The target was a LysR family transcriptional regulator from Francisella tularensis, in a short sequence that may represent just one domain of the protein. Its binding site combined helical surfaces with a pair of strands and nearby loops. The binder was an antibody Fv of 222 residues.

Target sequence: MLYELKLFVAVINYGNLSAAGREFYLSPASISNKINALEEYYQTNLLRRTKRKIVPTKAGEKLYTTAI

Starting Fv: VH: EVQLQQSGPELVKPGASVKMSCKASGYTFTGFFMHWVKQKPGQGLEWIGYIDPLDGTTKYNEKFKGKATLTSDKSSSTAYMELSSLTSEDSAVYYCARLDHNSYWGQGTLVTVSA VL: DIVMTQSPATLSVTPGDRVSLSCRASQSDDLVVHWYRQKSHESPRLLIKYDSTLASGIPSRFSGSGSGSDFTLSINSVEPEDVGVYYCQNFSTDPYTFGSGTKLEIK

Nothing was measured in a laboratory: all structures were computed, and each effect was called from a prediction of the interface. Binder residues are marked HC (heavy chain) or LC (light chain), and unmarked residues belong to the target. Numbering runs sequentially along each chain, without an antibody numbering scheme.

In the starting design, the HC covered the mostly helical face, including Ile12, Asn13, Tyr14, Ala19, Arg22, Glu23 and Tyr64. The LC lay against the strands and loop from Thr50 to Pro56, which carry the basic Lys51, Arg52 and Lys53. This design was the first lead, and each trial was compared with the current lead.

Trial 1 made LC p.Thr93Asp in CDR-L3, and predicted binding was improved. The threonine had rested against Arg52, whereas the aspartate formed a salt bridge with Lys53. LC Tyr96 also gained a hydrogen bond to that lysine. A negative charge probably suited this basic stretch, and the design became the current lead.

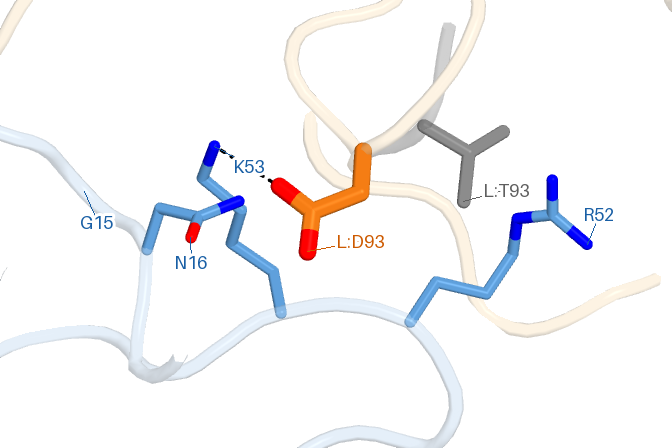
LC p.Thr93Asp is shown with the old side chain in gray, the new one in orange, and target Gly15, Asn16, Arg52 and Lys53 in blue. The close-ups each come from a single predicted structure, whose polar contacts are dashed; the text counts only contacts that most of the models share.

Trial 2 combined HC p.Leu54Gly/LC p.Phe91Thr, with a strongly negative predicted effect. In CDR-H2, HC Leu54 had packed against Glu23, but glycine kept no stable contact. In CDR-L3, LC Phe91 had met Lys53 through packing and a backbone hydrogen bond, while threonine only grazed Arg49 in a different binding pose. Either loss of hydrophobic bulk could have been responsible.

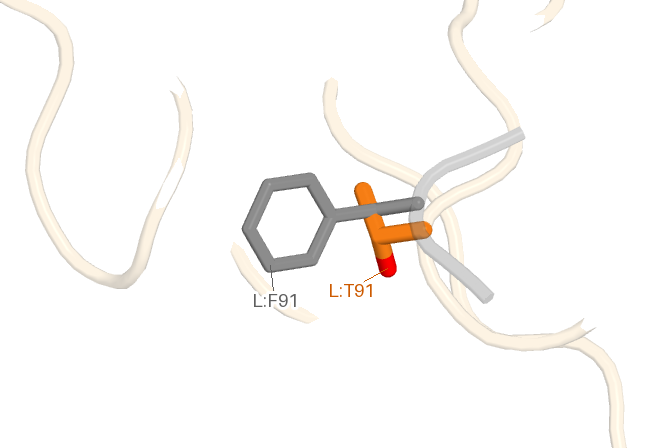
LC p.Phe91Thr is shown with the old binder overlaid on the new pose, and no target residue near enough to draw.

Trial 3 tested HC p.Leu54Phe, and predicted binding was greatly reduced. Leucine had lain against Glu23, but with phenylalanine the complex could not be placed confidently. The larger ring may have been hard to accommodate among the neighbors it had in this lead.

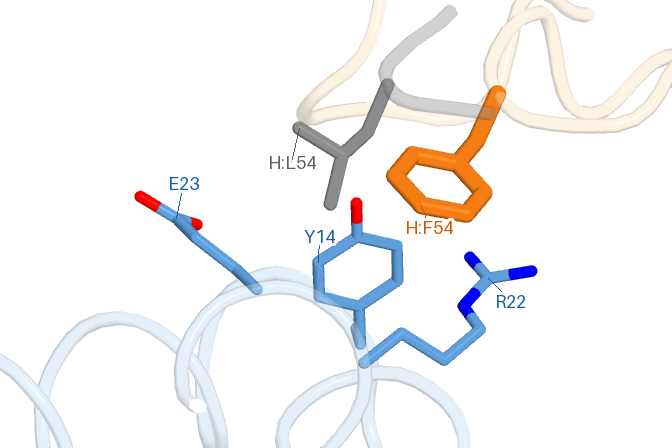
HC p.Leu54Phe is shown with target Tyr14, Arg22 and Glu23.

For trial 4, HC p.Phe33Ile in CDR-H1, the predicted effect was again strongly negative. The phenylalanine had spanned Tyr14, Asn16 and Ala19, and no reliable pose emerged without it. Isoleucine is also hydrophobic, but its shorter, branched shape probably could not cover the same surface as a flat ring.

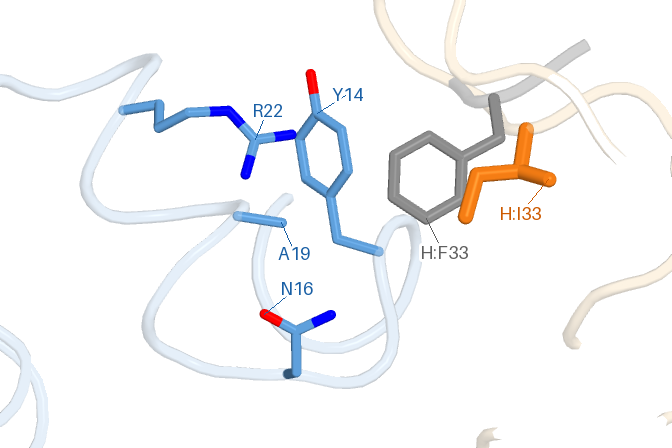
HC p.Phe33Ile is shown with target Tyr14, Asn16, Ala19 and Arg22.

Trial 5 paired HC p.Tyr50Asn/LC p.Leu31Arg, and predicted binding was sharply reduced. HC Tyr50 in CDR-H2 had brushed Asn16, a contact asparagine did not maintain. LC Leu31 in CDR-L1 had lightly touched Arg52, so the arginine put two positive charges close together. The salt bridge from LC Asp29 to Arg52 disappeared, as did packing of HC Phe33 on Asn16. Repulsion was a plausible cause, although the two edits were not separated.

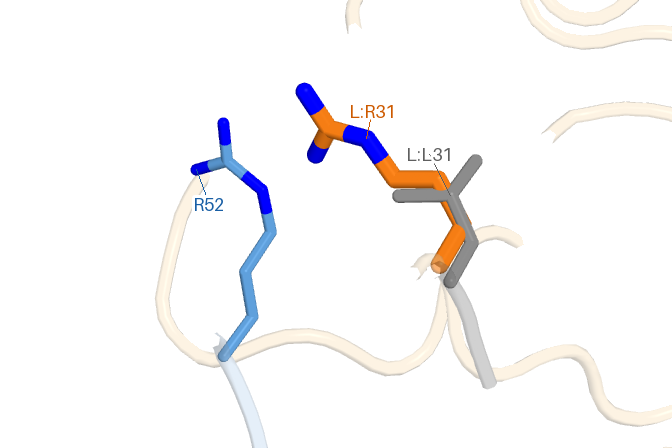
LC p.Leu31Arg is shown with target Arg52.

In trial 6, HC p.Phe32Met in CDR-H1 had a large negative predicted effect. Methionine packed against Asn13 as phenylalanine had, and LC Asp93 even gained a salt bridge with Arg52. These contacts did not explain the drop, though the rigid ring may have helped to shape the loop.

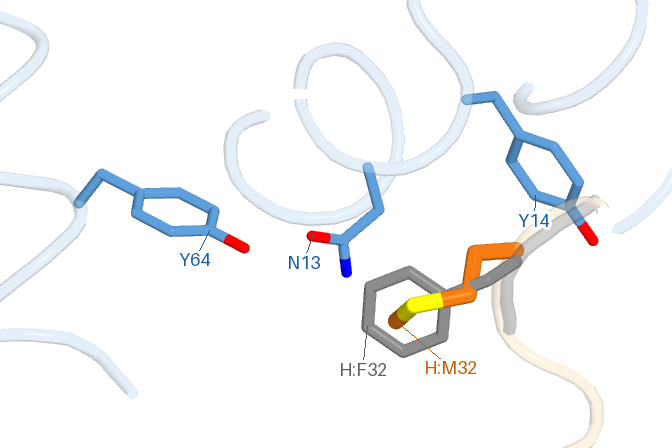
HC p.Phe32Met is shown with target Asn13, Tyr14 and Tyr64.

Trial 7 introduced HC p.Asp100Asn in CDR-H3, and the predicted effect was positive. Aspartate had only skimmed Ile12 and Asn13, while asparagine made a hydrogen bond to the Ile12 backbone. Unlike a carboxylate, an amide can donate to a backbone carbonyl and is less costly to bury, which may explain the gain. Although LC Asp30 lost contacts with Thr50 and Lys51, and LC Phe91 its hydrogen bond to Lys53, this design became the current lead.

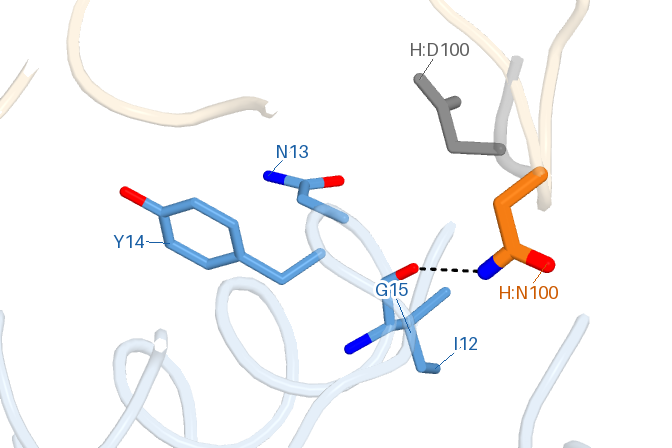
HC p.Asp100Asn is shown with target Ile12, Asn13, Tyr14 and Gly15.

Trial 8 made HC p.Asp52Val/p.Leu54Phe, both in CDR-H2, and predicted binding was improved. HC Asp52 had packed against and hydrogen-bonded to Tyr14, and formed a salt bridge with Arg22; valine touched both only lightly. HC Phe54 took over the packing on Glu23, HC Asp55 added packing on Arg22, and HC Asn100 lost its bond to Ile12.

The same phenylalanine had fared badly in trial 3, so its effect evidently depended on context, perhaps HC Val52 or HC Asn100. Valine was never tested alone, leaving the credit with the pair. Both edits were carried into the current lead.

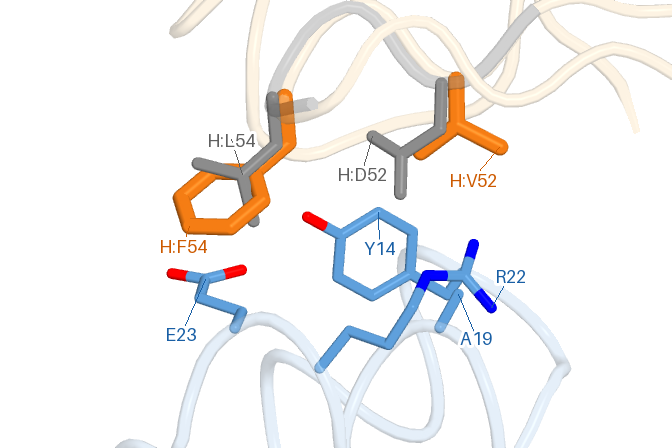
HC p.Asp52Val/p.Leu54Phe is shown with target Tyr14, Ala19, Arg22 and Glu23.

With LC p.Ser92Trp in CDR-L3, trial 9 left predicted binding essentially unchanged. Serine had grazed Arg52, and the much larger tryptophan merely grazed Arg52 and Lys53, while LC Asp30 and LC Leu31 each lost a bond to Lys53. The added bulk apparently found little to pack against, and the edit was not kept.

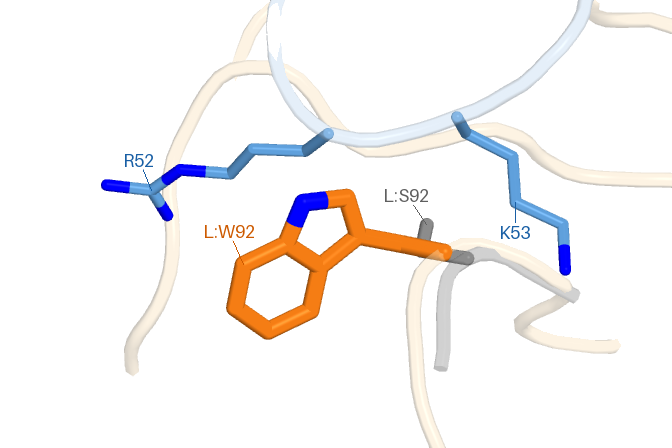
LC p.Ser92Trp is shown with target Arg52 and Lys53.

Trial 10 reversed a CDR-H2 charge with HC p.Asp55Lys, and predicted binding was greatly reduced. Aspartate had packed against Arg22 and formed a salt bridge with it. Lysine paired with Glu23 instead, and the pose shifted: HC Phe32 left Asn13 for Tyr64 and Ile68, and HC Thr30 lost its backbone hydrogen bond to Tyr14. The new ion pair seemed to come at the expense of the CDR-H1 fit.

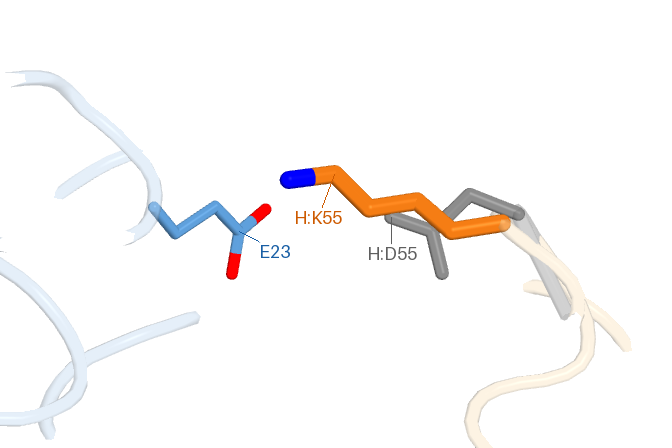
HC p.Asp55Lys is shown with target Glu23, the old binder overlaid on the new pose.

Trial 11, HC p.Asn102His in CDR-H3, had a roughly neutral predicted effect. Both side chains made only glancing contact with Tyr64, suggesting a peripheral position. HC Asp55 lost its packing on Arg22 and LC Leu31 its bond to Lys53, at little apparent cost. The current lead stayed in place.

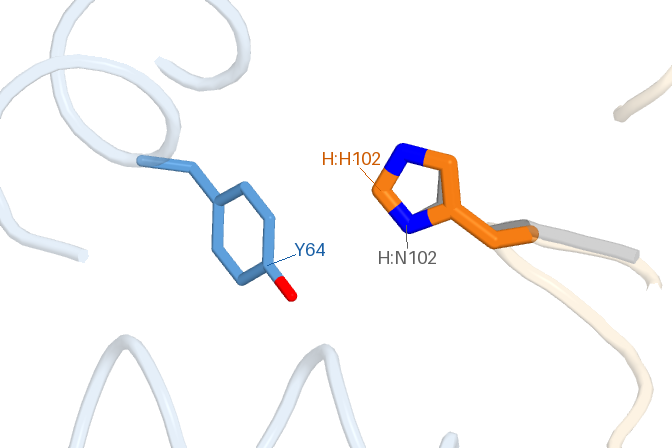
HC p.Asn102His is shown with target Tyr64.

Trial 12 joined LC p.Ser28Val/p.Val32Asp in CDR-L1, and predicted binding was reduced. Valine could not replace the hydrogen bond from LC Ser28 to Arg52. Where LC Val32 had packed against Lys53, aspartate packed against Lys51 and hydrogen-bonded to Thr50 and the backbone of Lys51, Arg52 and Lys53. Meanwhile, the HC lost contacts with Arg22 and Tyr64. The new polar network may not have repaid those losses, but neither edit was isolated.

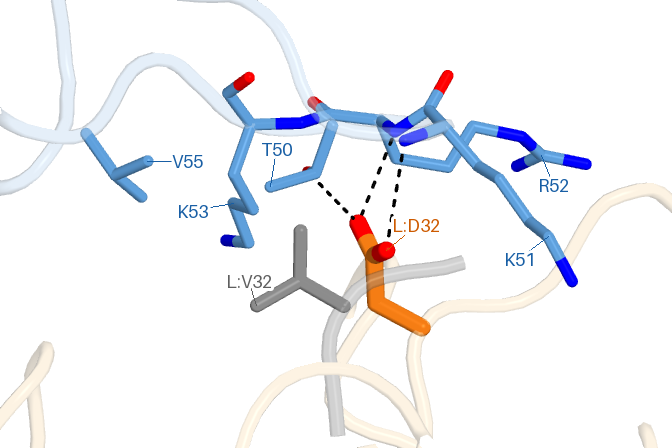
LC p.Val32Asp is shown with target Thr50, Lys51, Arg52, Lys53 and Val55.

In trial 13, HC p.Phe32Ile gave a strongly negative predicted effect. Isoleucine still packed against Asn13 and HC Asn100 regained its bond to Ile12, but bonds from HC Thr57 to Arg22 and from CDR-L1 to Lys53 were lost. Together with the methionine result, this suggested that the aromatic ring supplied something that hydrophobic contact alone did not.

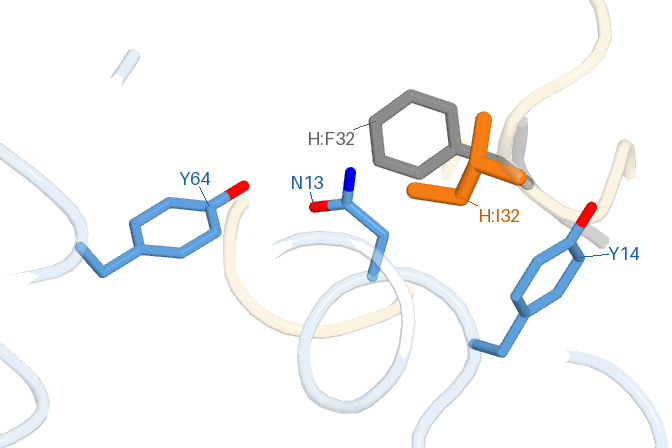
HC p.Phe32Ile is shown with target Asn13, Tyr14 and Tyr64.

Trial 14 placed HC p.Gly31Asp in CDR-H1, and predicted binding was sharply reduced. Like glycine, aspartate made only slight contact with Asn13 and Tyr14. Farther away, LC Asp30 and LC Leu31 lost bonds to Lys53, but similar losses had been tolerated in trial 9, so the contacts offered no clear explanation.

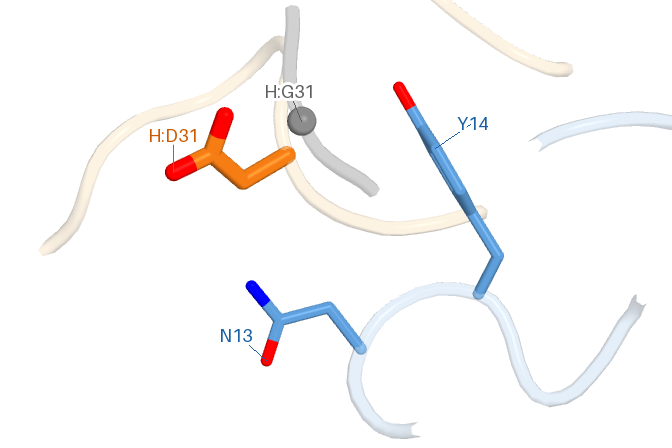
HC p.Gly31Asp is shown with target Asn13 and Tyr14.

Trial 15 tried HC p.Gly31Ile, with a large negative predicted effect. Isoleucine packed against Asn13 more fully than glycine had, yet neighboring HC Thr30 lost its backbone hydrogen bond to Tyr14. Since an uncharged residue also did poorly, the problem may have been the presence of a side chain.

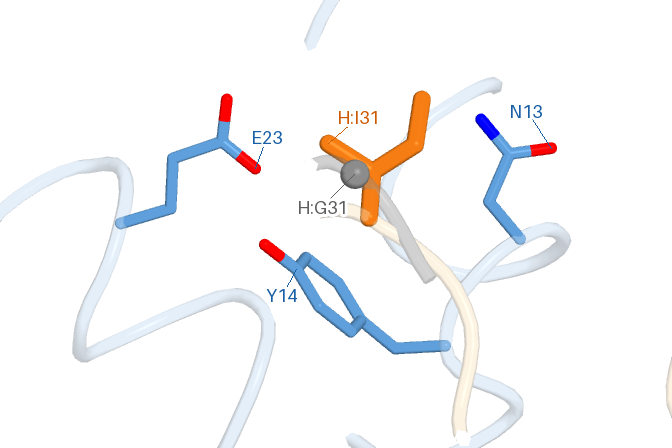
HC p.Gly31Ile is shown with target Asn13, Tyr14 and Glu23.

For HC p.Gly31Leu in trial 16, predicted binding was also greatly reduced. Leucine kept the faint contacts with Asn13 and Tyr14 and just reached Glu23, while HC Thr57 lost its hold on Arg22. Glycine's small size or backbone freedom could account for all the results at this position.

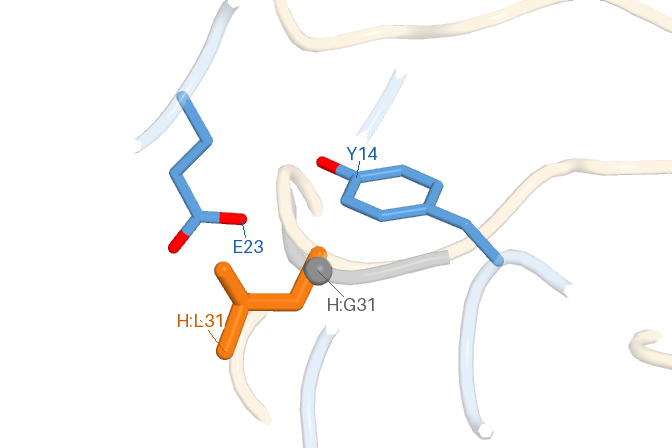
HC p.Gly31Leu is shown with target Tyr14 and Glu23.

Trial 17 combined HC p.Gly31Asp/LC p.Ser28Arg, and the predicted effect was strongly negative. In place of glycine's light contacts, aspartate sat near the acidic Glu23. Arginine replaced the serine's hydrogen bond to Arg52 with a close approach of positive charges. Both could be repulsive, but the HC edit had already caused a large drop alone, so the LC edit's share was unknown.

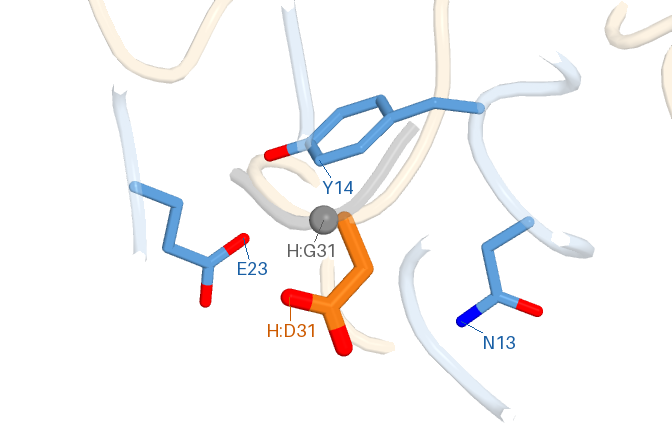
HC p.Gly31Asp is shown with target Asn13, Tyr14 and Glu23.

Trial 18 made HC p.Thr57Tyr in CDR-H2, and predicted binding was reduced. Threonine had both packed against Arg22 and hydrogen-bonded to it, whereas tyrosine kept only the packing. LC Asp30 also lost its salt bridge with Lys53. The short side chain probably placed its hydroxyl better.

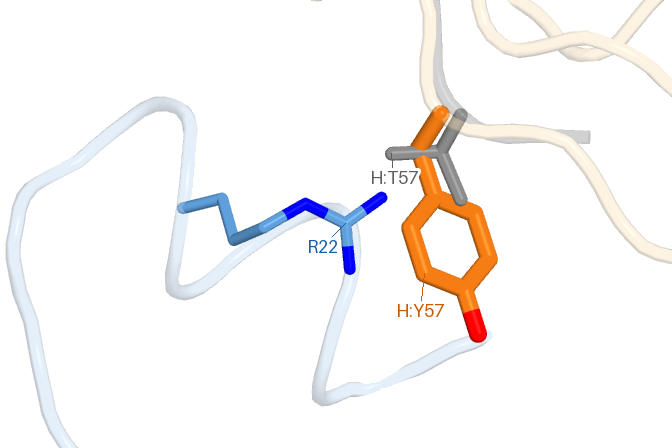
HC p.Thr57Tyr is shown with target Arg22.

The best design overall was the lead from trial 8, carrying HC p.Asp52Val/p.Leu54Phe/p.Asp100Asn and LC p.Thr93Asp. Its predicted binding was greatly improved over the start, and its interface was modelled with confidence.

Final Fv: VH: EVQLQQSGPELVKPGASVKMSCKASGYTFTGFFMHWVKQKPGQGLEWIGYIVPFDGTTKYNEKFKGKATLTSDKSSSTAYMELSSLTSEDSAVYYCARLNHNSYWGQGTLVTVSA VL: DIVMTQSPATLSVTPGDRVSLSCRASQSDDLVVHWYRQKSHESPRLLIKYDSTLASGIPSRFSGSGSGSDFTLSINSVEPEDVGVYYCQNFSDDPYTFGSGTKLEIK

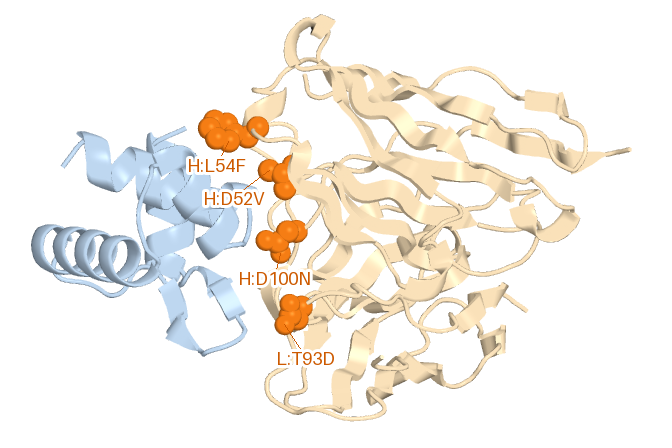
The final complex is shown with the target in pale blue, the binder in pale orange, and side chains that differ from the start as orange spheres.

On the helical face, the predictions favored aromatic rings at HC Phe32 against Asn13 and at HC Phe33 across Tyr14, Asn16 and Ala19. Beside them, they favored keeping HC Gly31, next to the backbone bond from HC Thr30 to Tyr14. Arg22 was best served by the acidic HC Asp55 and the small hydroxyl side chain of HC Thr57. HC Phe54 suited Glu23 in the company of HC Val52 and the neutral HC Asn100, while HC His101 covered Ile12 and Tyr64.

Along the basic stretch, the favored design offered acidic or hydrogen-bonding partners: LC Asp93, LC Asp30 at Lys53, and LC Ser28 at Arg52. LC Val32 packed against Lys53, LC Tyr50 covered Val55 and Pro56, and framework LC Lys49 paired with Glu61. The predictions argued against replacing the CDR-H1 rings or glycine, reversing the charge facing Arg22 and, less conclusively, placing positive charge near Arg52. Extra contacts alone were no guarantee of better predicted binding.